Engineer: The target is a CopG family transcriptional regulator from Natrialbaceae, possibly a single domain: MIPLTAEPTIRRDEDDDEGEADLEDRLDSLEREQTRLERTVSGLARESNVSIGGSCPHCEEAYMIQRTDSMYCPACRNRTGM

The starting antibody Fv, numbered sequentially along each chain, is: VH: QVQLQESGPGLVKPSETLSLTCTVSGGSISLAVDWWTWIRQSPGKGLEWIGHIEANGKTHYNPSLKSRLTISIDTSKTQFSLKLSSVTAADTAIYYCVRSNADGTLDIWGQGTMVTVSS VL: DIQMTQSPSSLSASVGDRVTITCQASQDIINGLNWYQQKPGKAPKLLIYDASSLQTGVPSRFSGSGSGTDFTFTISSLQPEDIATYFCQHEVGYEAAFGGGTKVEIK

This is the structural model for those sequences.
């Protein structure tokens, strides 16, 4: 559920650098995108009857996918046992 | 339905460059987890993995071919290509373009194209 | 670099026979081993993935077993349409190495 849009009530220094405000907006956007992806990936995993594991211990560029009796990394295809 | 089709010259002279293109239709070439793969098959060596490219241009090559090999991708044309330089008779084979799915299965194959290296 | 050793290189059997083909990996690949069927003039077709999981649409007479380094592919009752060459393939890491293939013929 997406909360109602509201401006933060945190007091800000009006002399703040535009670069800092831009970074906060970019972080908010990335966090929303990450949440959308996490929820979509969770739904697809359920539809596909697989589980999502932790970060790949070999490349760290993807989470492991578990199916059958092992996990694999979709980025480097490293495989680990259950 | 995703389909793959190889194209390029079937005859290449020794010492020249073998150049093939794979056209992908009926689907996207842009998914990050798909590996766009070249595999060849000859009576002497059976099935041999040549290498692959990802949508972002990242490649991995068979070490035995790496010094002569370039694989490229053009996502706007939904194509990927193979260049193998300095060919010899040992490079005569049927060349397949293949999609490697995220789980590592080779799930979609082109029909294959025969390339003969001969004077 | 993981090497696959497949045996036998060829075999002849009668319709109805049980056929067994083996692959050995040079390193532990857990269950990352697939089996393919290639009929003459055609590209290979996936039959079995993750050592023992049957691909959708593949007849149940085909099966696979094993883990680690030793793997077995079985046709429980050979049919005339099963004349083909069979390959194992590992997919662990970036490379996709194949076994040498087993040509299956009818006596």

Analyst: All structures and outcomes here are computed, and none has been checked by experiment.

Engineer: The first round makes light D50L and G93A. Asp50 contacts target Thr68 and forms salt bridges to Arg67 and Arg79, while Gly93 hydrogen-bonds to target Arg77, backbone to backbone. What happens?

Analyst: The pair is predicted to impair binding, and no reliable pose emerges. Leucine cannot pair with arginines, which may matter, though alanine could also strain the light loop.

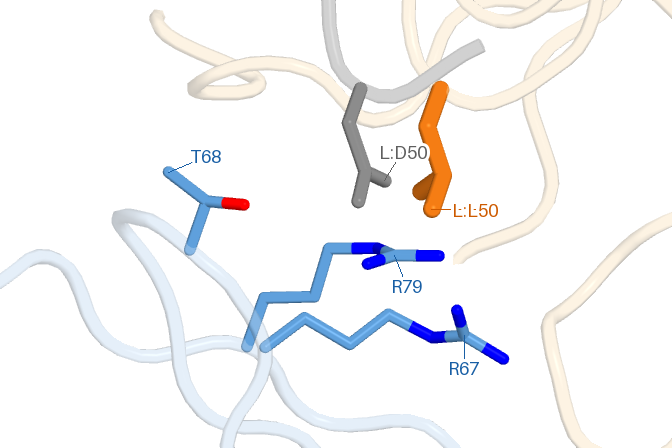
Light D50L beside target Arg67, Thr68 and Arg79, with the old side chain gray, the new one orange and the target blue. Each close-up shows one of several predicted models, with close polar atoms joined by dashes; some don't hold up in repeat predictions, and the text doesn't count them.

Engineer: What about light G32E and S53T? Gly32 only grazes target Arg79, and Ser53 brushes target Thr68.

Analyst: This is a far poorer predicted binder, with no dependable placement. Glutamate suits arginine in charge, but position 32 may lack room for it.

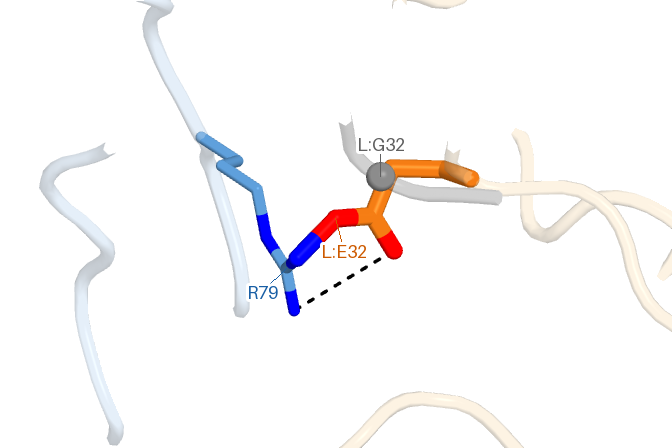
Light G32E with target Arg79.

Engineer: Next come heavy D103T with light I30V and N31D. Asp103 rests against target Tyr72 and forms a salt bridge to Arg67. Ile30 lies along target Arg79, Thr80 and Gly81, and Asn31 hydrogen-bonds to target Thr68, Ser70 and Arg79.

Analyst: These are predicted to improve binding, and all enter the running best. Light Asp31 pairs with target Arg67 and Arg79 and keeps Ser70. Heavy Thr103 retains Tyr72 and adds a backbone hydrogen bond to Arg79. Light Val30 loses Gly81, light Tyr49 leaves Arg67, and light Asp50 leaves Thr68. The negative charge may be better placed now, though no mutation is tested alone.

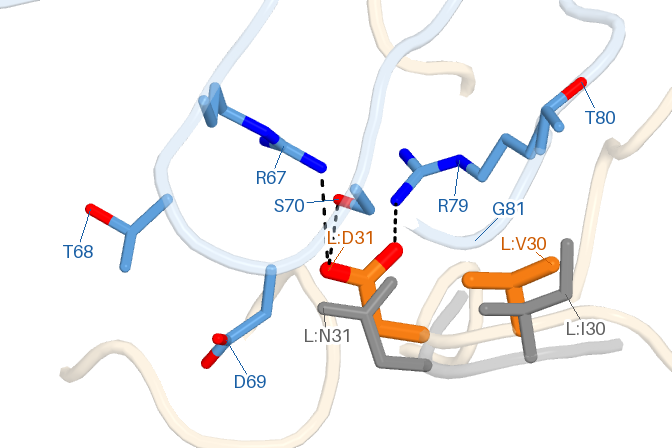
Light I30V and N31D with target Arg67 through Ser70 and Arg79 through Gly81.

Engineer: And light D50K with Y94S? Asp50 still pairs with target Arg67 and Arg79, and Tyr94 leans on target Cys76.

Analyst: Predicted binding is greatly impaired. Lys50 puts positive charge against Arg67, and Ser94 hardly reaches Cys76. Heavy Ala102 and Gly104 gain backbone bonds to target Tyr72, but repulsion and lost packing probably outweigh them.

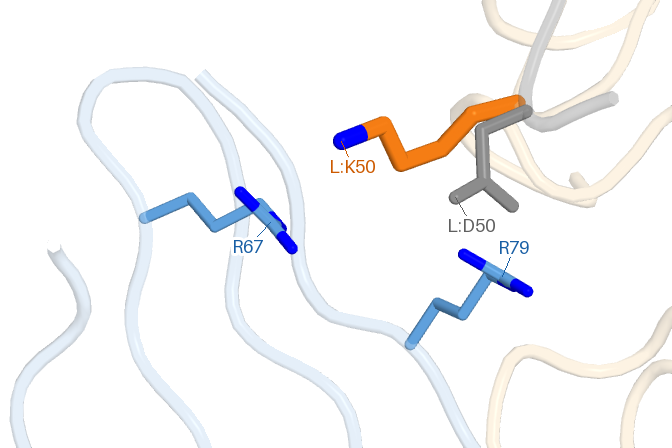
Light D50K with target Arg67 and Arg79.

Engineer: How do heavy L31N and N101D fare? Leu31 has no lasting target contact, and Asn101 makes a backbone hydrogen bond to target Arg77.

Analyst: They give a better predicted binder, the new running best. Asn31 stays off the target and Asp101 keeps the bond. Heavy Val33 now meets target Pro74, and light Gly93 switches from Arg77 to Cys76. Negative charge near Arg77 might help, but the contacts leave the gain unexplained.

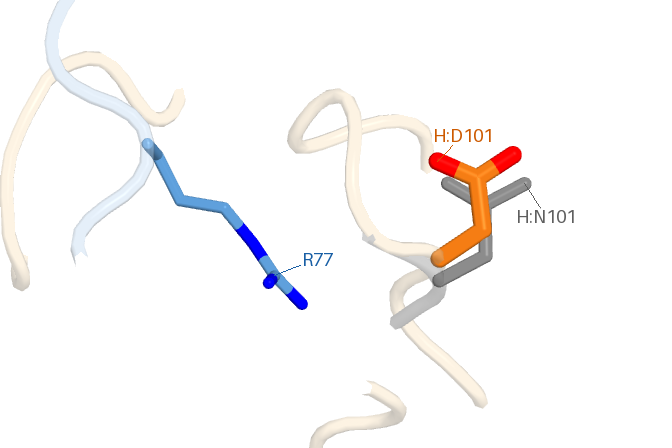
Heavy N101D with target Arg77.

Engineer: This round combines heavy W35R and N56D with light L33F and E91S. Trp35 sits against target Cys76 and Arg77, and Glu91 forms a salt bridge to that arginine. Asn56 and Leu33 make no consistent contact.

Analyst: The set is predicted to impair binding severely, leaving no trustworthy pose. Replacing an aromatic surface with positive charge beside Arg77 is a plausible cause, though unproven.

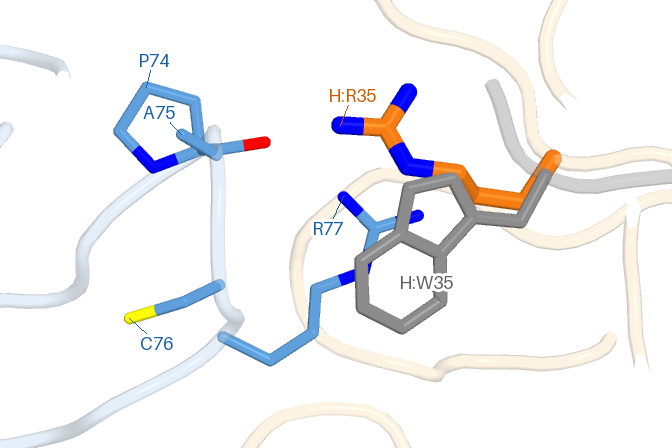
Heavy W35R laid onto the earlier pose, with target Pro74 through Arg77.

Engineer: Consider heavy S100K, T103V and G104L with light D50V. Ser100 hydrogen-bonds to target Arg77, which Gly104 skims. Thr103 contacts target Tyr72 and Arg79, and Asp50 pairs with Arg67 and Arg79.

Analyst: The result is a much poorer predicted binder that cannot be placed reliably. Removing the light-chain acid or crowding heavy position 104 could each contribute.

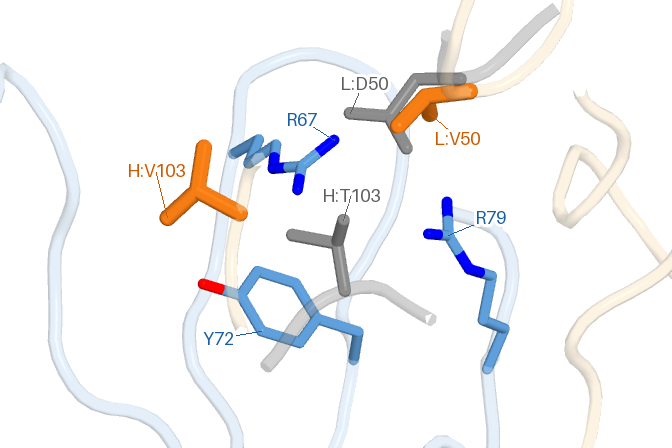
Heavy T103V and light D50V laid onto the earlier pose, with target Arg67, Tyr72 and Arg79.

Engineer: What of heavy S100G and D101Y? Both existing residues hydrogen-bond to target Arg77.

Analyst: They are predicted to impair binding sharply, and the pose becomes uncertain. These bonds largely involve backbone, so a flexible glycine or bulky tyrosine may disturb the loop shape they need.

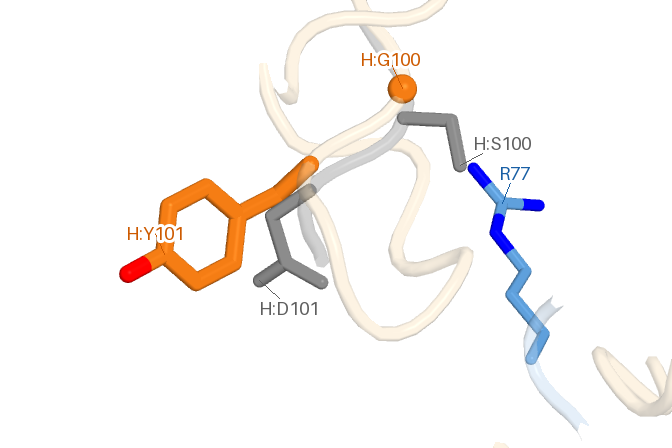
Heavy D101Y and S100G with target Arg77.

Engineer: Then take heavy T105A and light E91S. Thr105 has no regular target contact, while Glu91 pairs with target Arg77.

Analyst: Predicted binding is essentially unchanged, so the running best stands. Ser91 only brushes Arg77 and Arg79. Backbone bonds to Arg77 rearrange, with heavy Ala102 and light Gly93 gaining them and heavy Ser100 losing its own. The salt bridge looks dispensable.

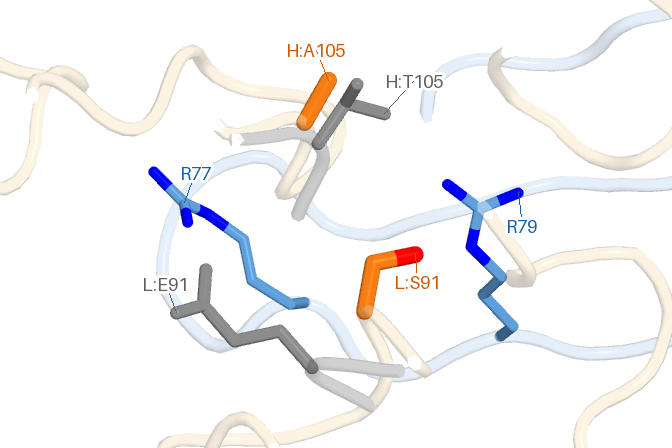
Light E91S and heavy T105A with target Arg77 and Arg79.

Engineer: Suppose heavy S100G joins light D50L. Ser100 bonds to target Arg77, and Asp50 to target Arg67 and Arg79.

Analyst: That makes a far poorer predicted binder, without a credible pose. Both mutations appeared in earlier setbacks, and together they may weaken the hold on all these arginines.

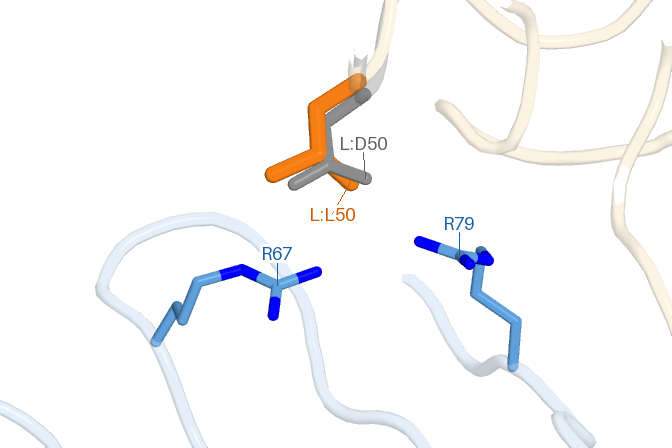
Light D50L with target Arg67 and Arg79.

Engineer: How about light D50S, E91Q and V92E? Asp50 pairs with target Arg67 and Arg79, Glu91 pairs with Arg77, and Val92 nestles against Arg79.

Analyst: A large impairment of binding is predicted. The pose moves, none of the new residues holds the target, and heavy Trp35 loses target Cys76. Since Glu91 seems expendable, the changes at 50 and 92 are likelier causes.

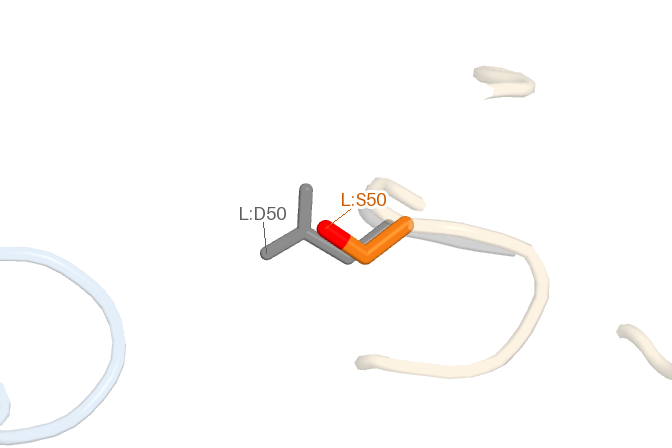
Light D50S, with the old binder laid onto the new pose and no target residue close enough to draw.

Engineer: Another round has heavy V33W and G104E with light G32Q and Y94L. Val33 contacts target Pro74 and Arg77, and Tyr94 lies against target His58 and Cys76. Gly104 and Gly32 skim target Arg77 and Arg79, respectively.

Analyst: This is a substantially poorer predicted binder, with no convincing pose. Enlarging several small residues at the interface probably crowds it.

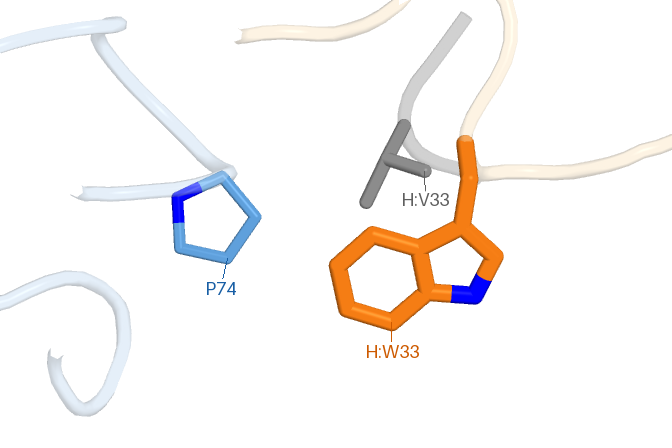
Heavy V33W laid onto the earlier pose, with target Pro74.

Engineer: And light I29Q with G93D? Ile29 grazes target Arg79, and Gly93 shares a backbone hydrogen bond with target Cys76.

Analyst: They are predicted to impair binding. The antibody sits differently, and neither new residue keeps a contact. Alanine at 93 also accompanied a decline, suggesting this close backbone approach favors glycine.

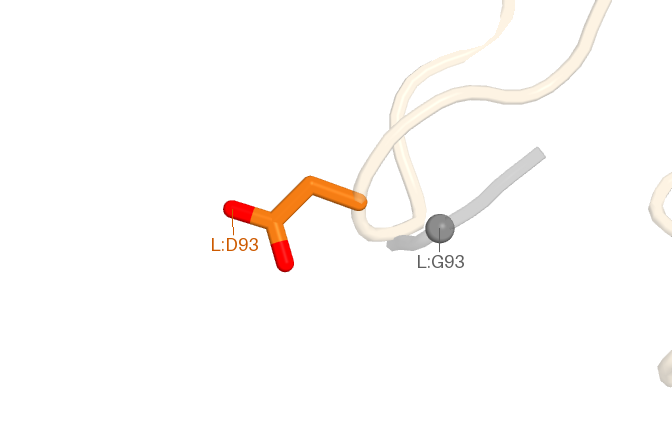
Light G93D, with the old binder laid onto the new pose and no target residue within drawing range.

Engineer: What follows from light G32D and Y94F? Gly32 lightly touches target Arg79, and Tyr94 rests on target His58 and Cys76.

Analyst: Binding is predicted to be heavily impaired. Asp32 does form a salt bridge to Arg79, and light Val30 reaches target Gly81. But Phe94 loses contact, light Val92 leaves Arg79, and light Gly93 releases Cys76. The new bridge may come at the cost of displacing that loop.

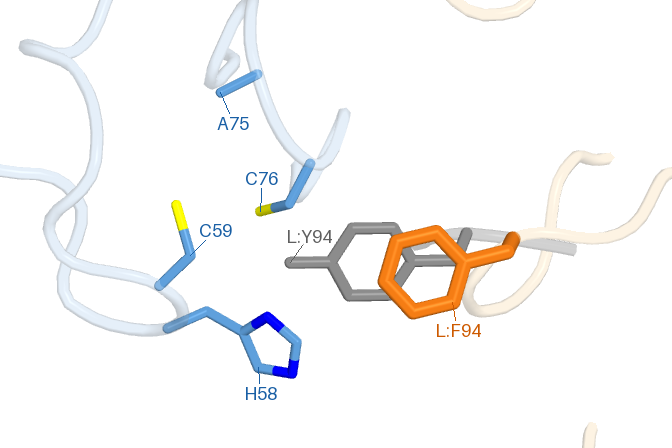
Light Y94F with target His58, Cys59, Ala75 and Cys76.

Engineer: Now take heavy A32P, N56D and S100R with light E91G. Ala32 and Asn56 have no stable target contact. Ser100 hydrogen-bonds to target Arg77, and Glu91 forms a salt bridge to it.

Analyst: The combination is a better predicted binder and becomes the running best. Pro32 and Asp56 stay off the target, Gly91 just skims Arg77, and light Gly93 bonds to Arg77 again instead of Cys76. Arg100 keeps the backbone bond despite bringing like charges together. The contacts do not explain the gain; proline might stiffen its loop, or glycine might free space.

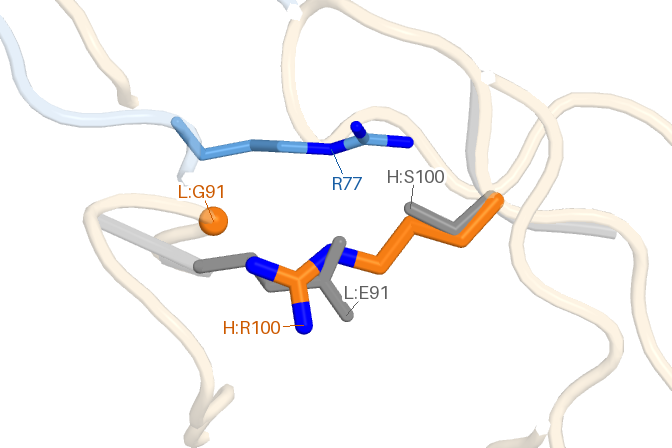
Heavy S100R and light E91G with target Arg77.

Engineer: What do light G32Q and G91R do? These glycines only brush target Arg79 and Arg77, respectively.

Analyst: They are predicted to impair binding drastically, and no pose is dependable. Both add bulk, and Arg91 would put further positive charge near Arg77.

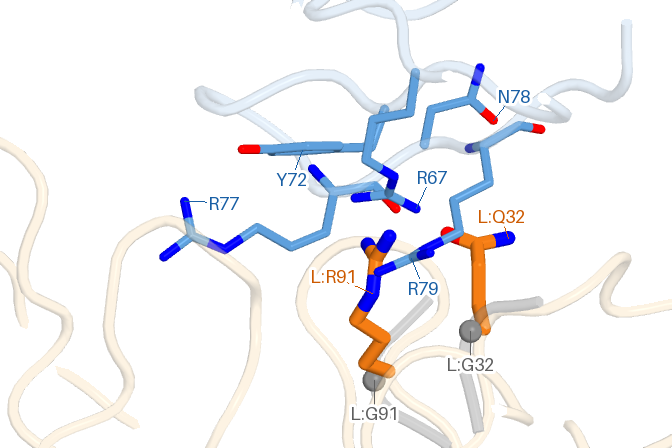
Light G32Q and G91R laid onto the earlier pose, with target Arg67, Tyr72 and Arg77 through Arg79.

Engineer: And heavy G104M with light V92I? Gly104 grazes target Arg77, and Val92 lies against target Arg79.

Analyst: The variant is a much poorer predicted binder. Met104 presses on both arginines, Ile92 keeps Arg79, and heavy Lys58 pairs with target Glu61. However, heavy Thr103 loses its bond to Arg79 and light Asp31 its bridge to target Arg67. The added bulk may push these polar partners apart.

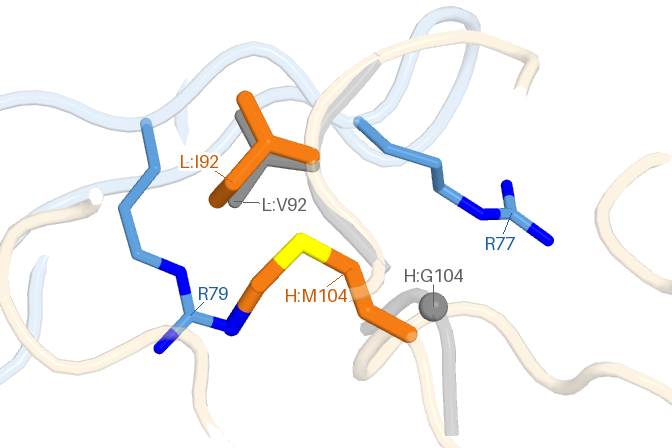
Light V92I and heavy G104M with target Arg77 and Arg79.

Engineer: Which design is best overall?

Analyst: The one from round fifteen, carrying heavy L31N, A32P, N56D, S100R, N101D and D103T with light I30V, N31D and E91G. It is a far better predicted binder than the start, with moderate confidence in its interface: VH: QVQLQESGPGLVKPSETLSLTCTVSGGSISNPVDWWTWIRQSPGKGLEWIGHIEADGKTHYNPSLKSRLTISIDTSKTQFSLKLSSVTAADTAIYYCVRRDATGTLDIWGQGTMVTVSS VL: DIQMTQSPSSLSASVGDRVTITCQASQDIVDGLNWYQQKPGKAPKLLIYDASSLQTGVPSRFSGSGSGTDFTFTISSLQPEDIATYFCQHGVGYEAAFGGGTKVEIK

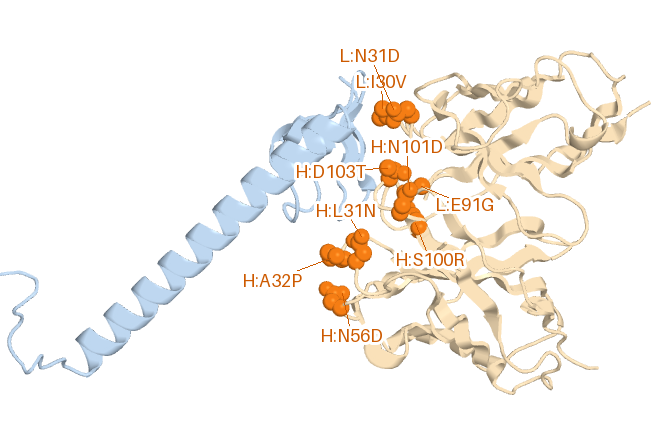
The final complex, with the target pale blue, the binder pale orange and side chains that differ from the start as orange spheres.

Engineer: So what does this target want from a binder?

Analyst: The predictions favor aspartates at light 31 and 50, facing target Arg67 and Arg79. Target Arg77 is held through backbone hydrogen bonds from heavy 33, 100 and 101 and light 93, so loop shape seems to matter more there than a salt bridge.

They also favor heavy Trp35 and light Tyr94 against target Cys76, compact heavy Val33 and Ala102 against Pro74, heavy Thr103 against Tyr72, and light Val30 and Val92 along Arg79.

They disfavor replacing light Asp50 or Tyr94, or adding side chains to the glycines at light 32, light 93 and heavy 104. Positive charge accompanies setbacks at light 50, light 91 and heavy 35, although heavy 100 tolerates arginine. Because mutations always come in groups, each preference remains an inference.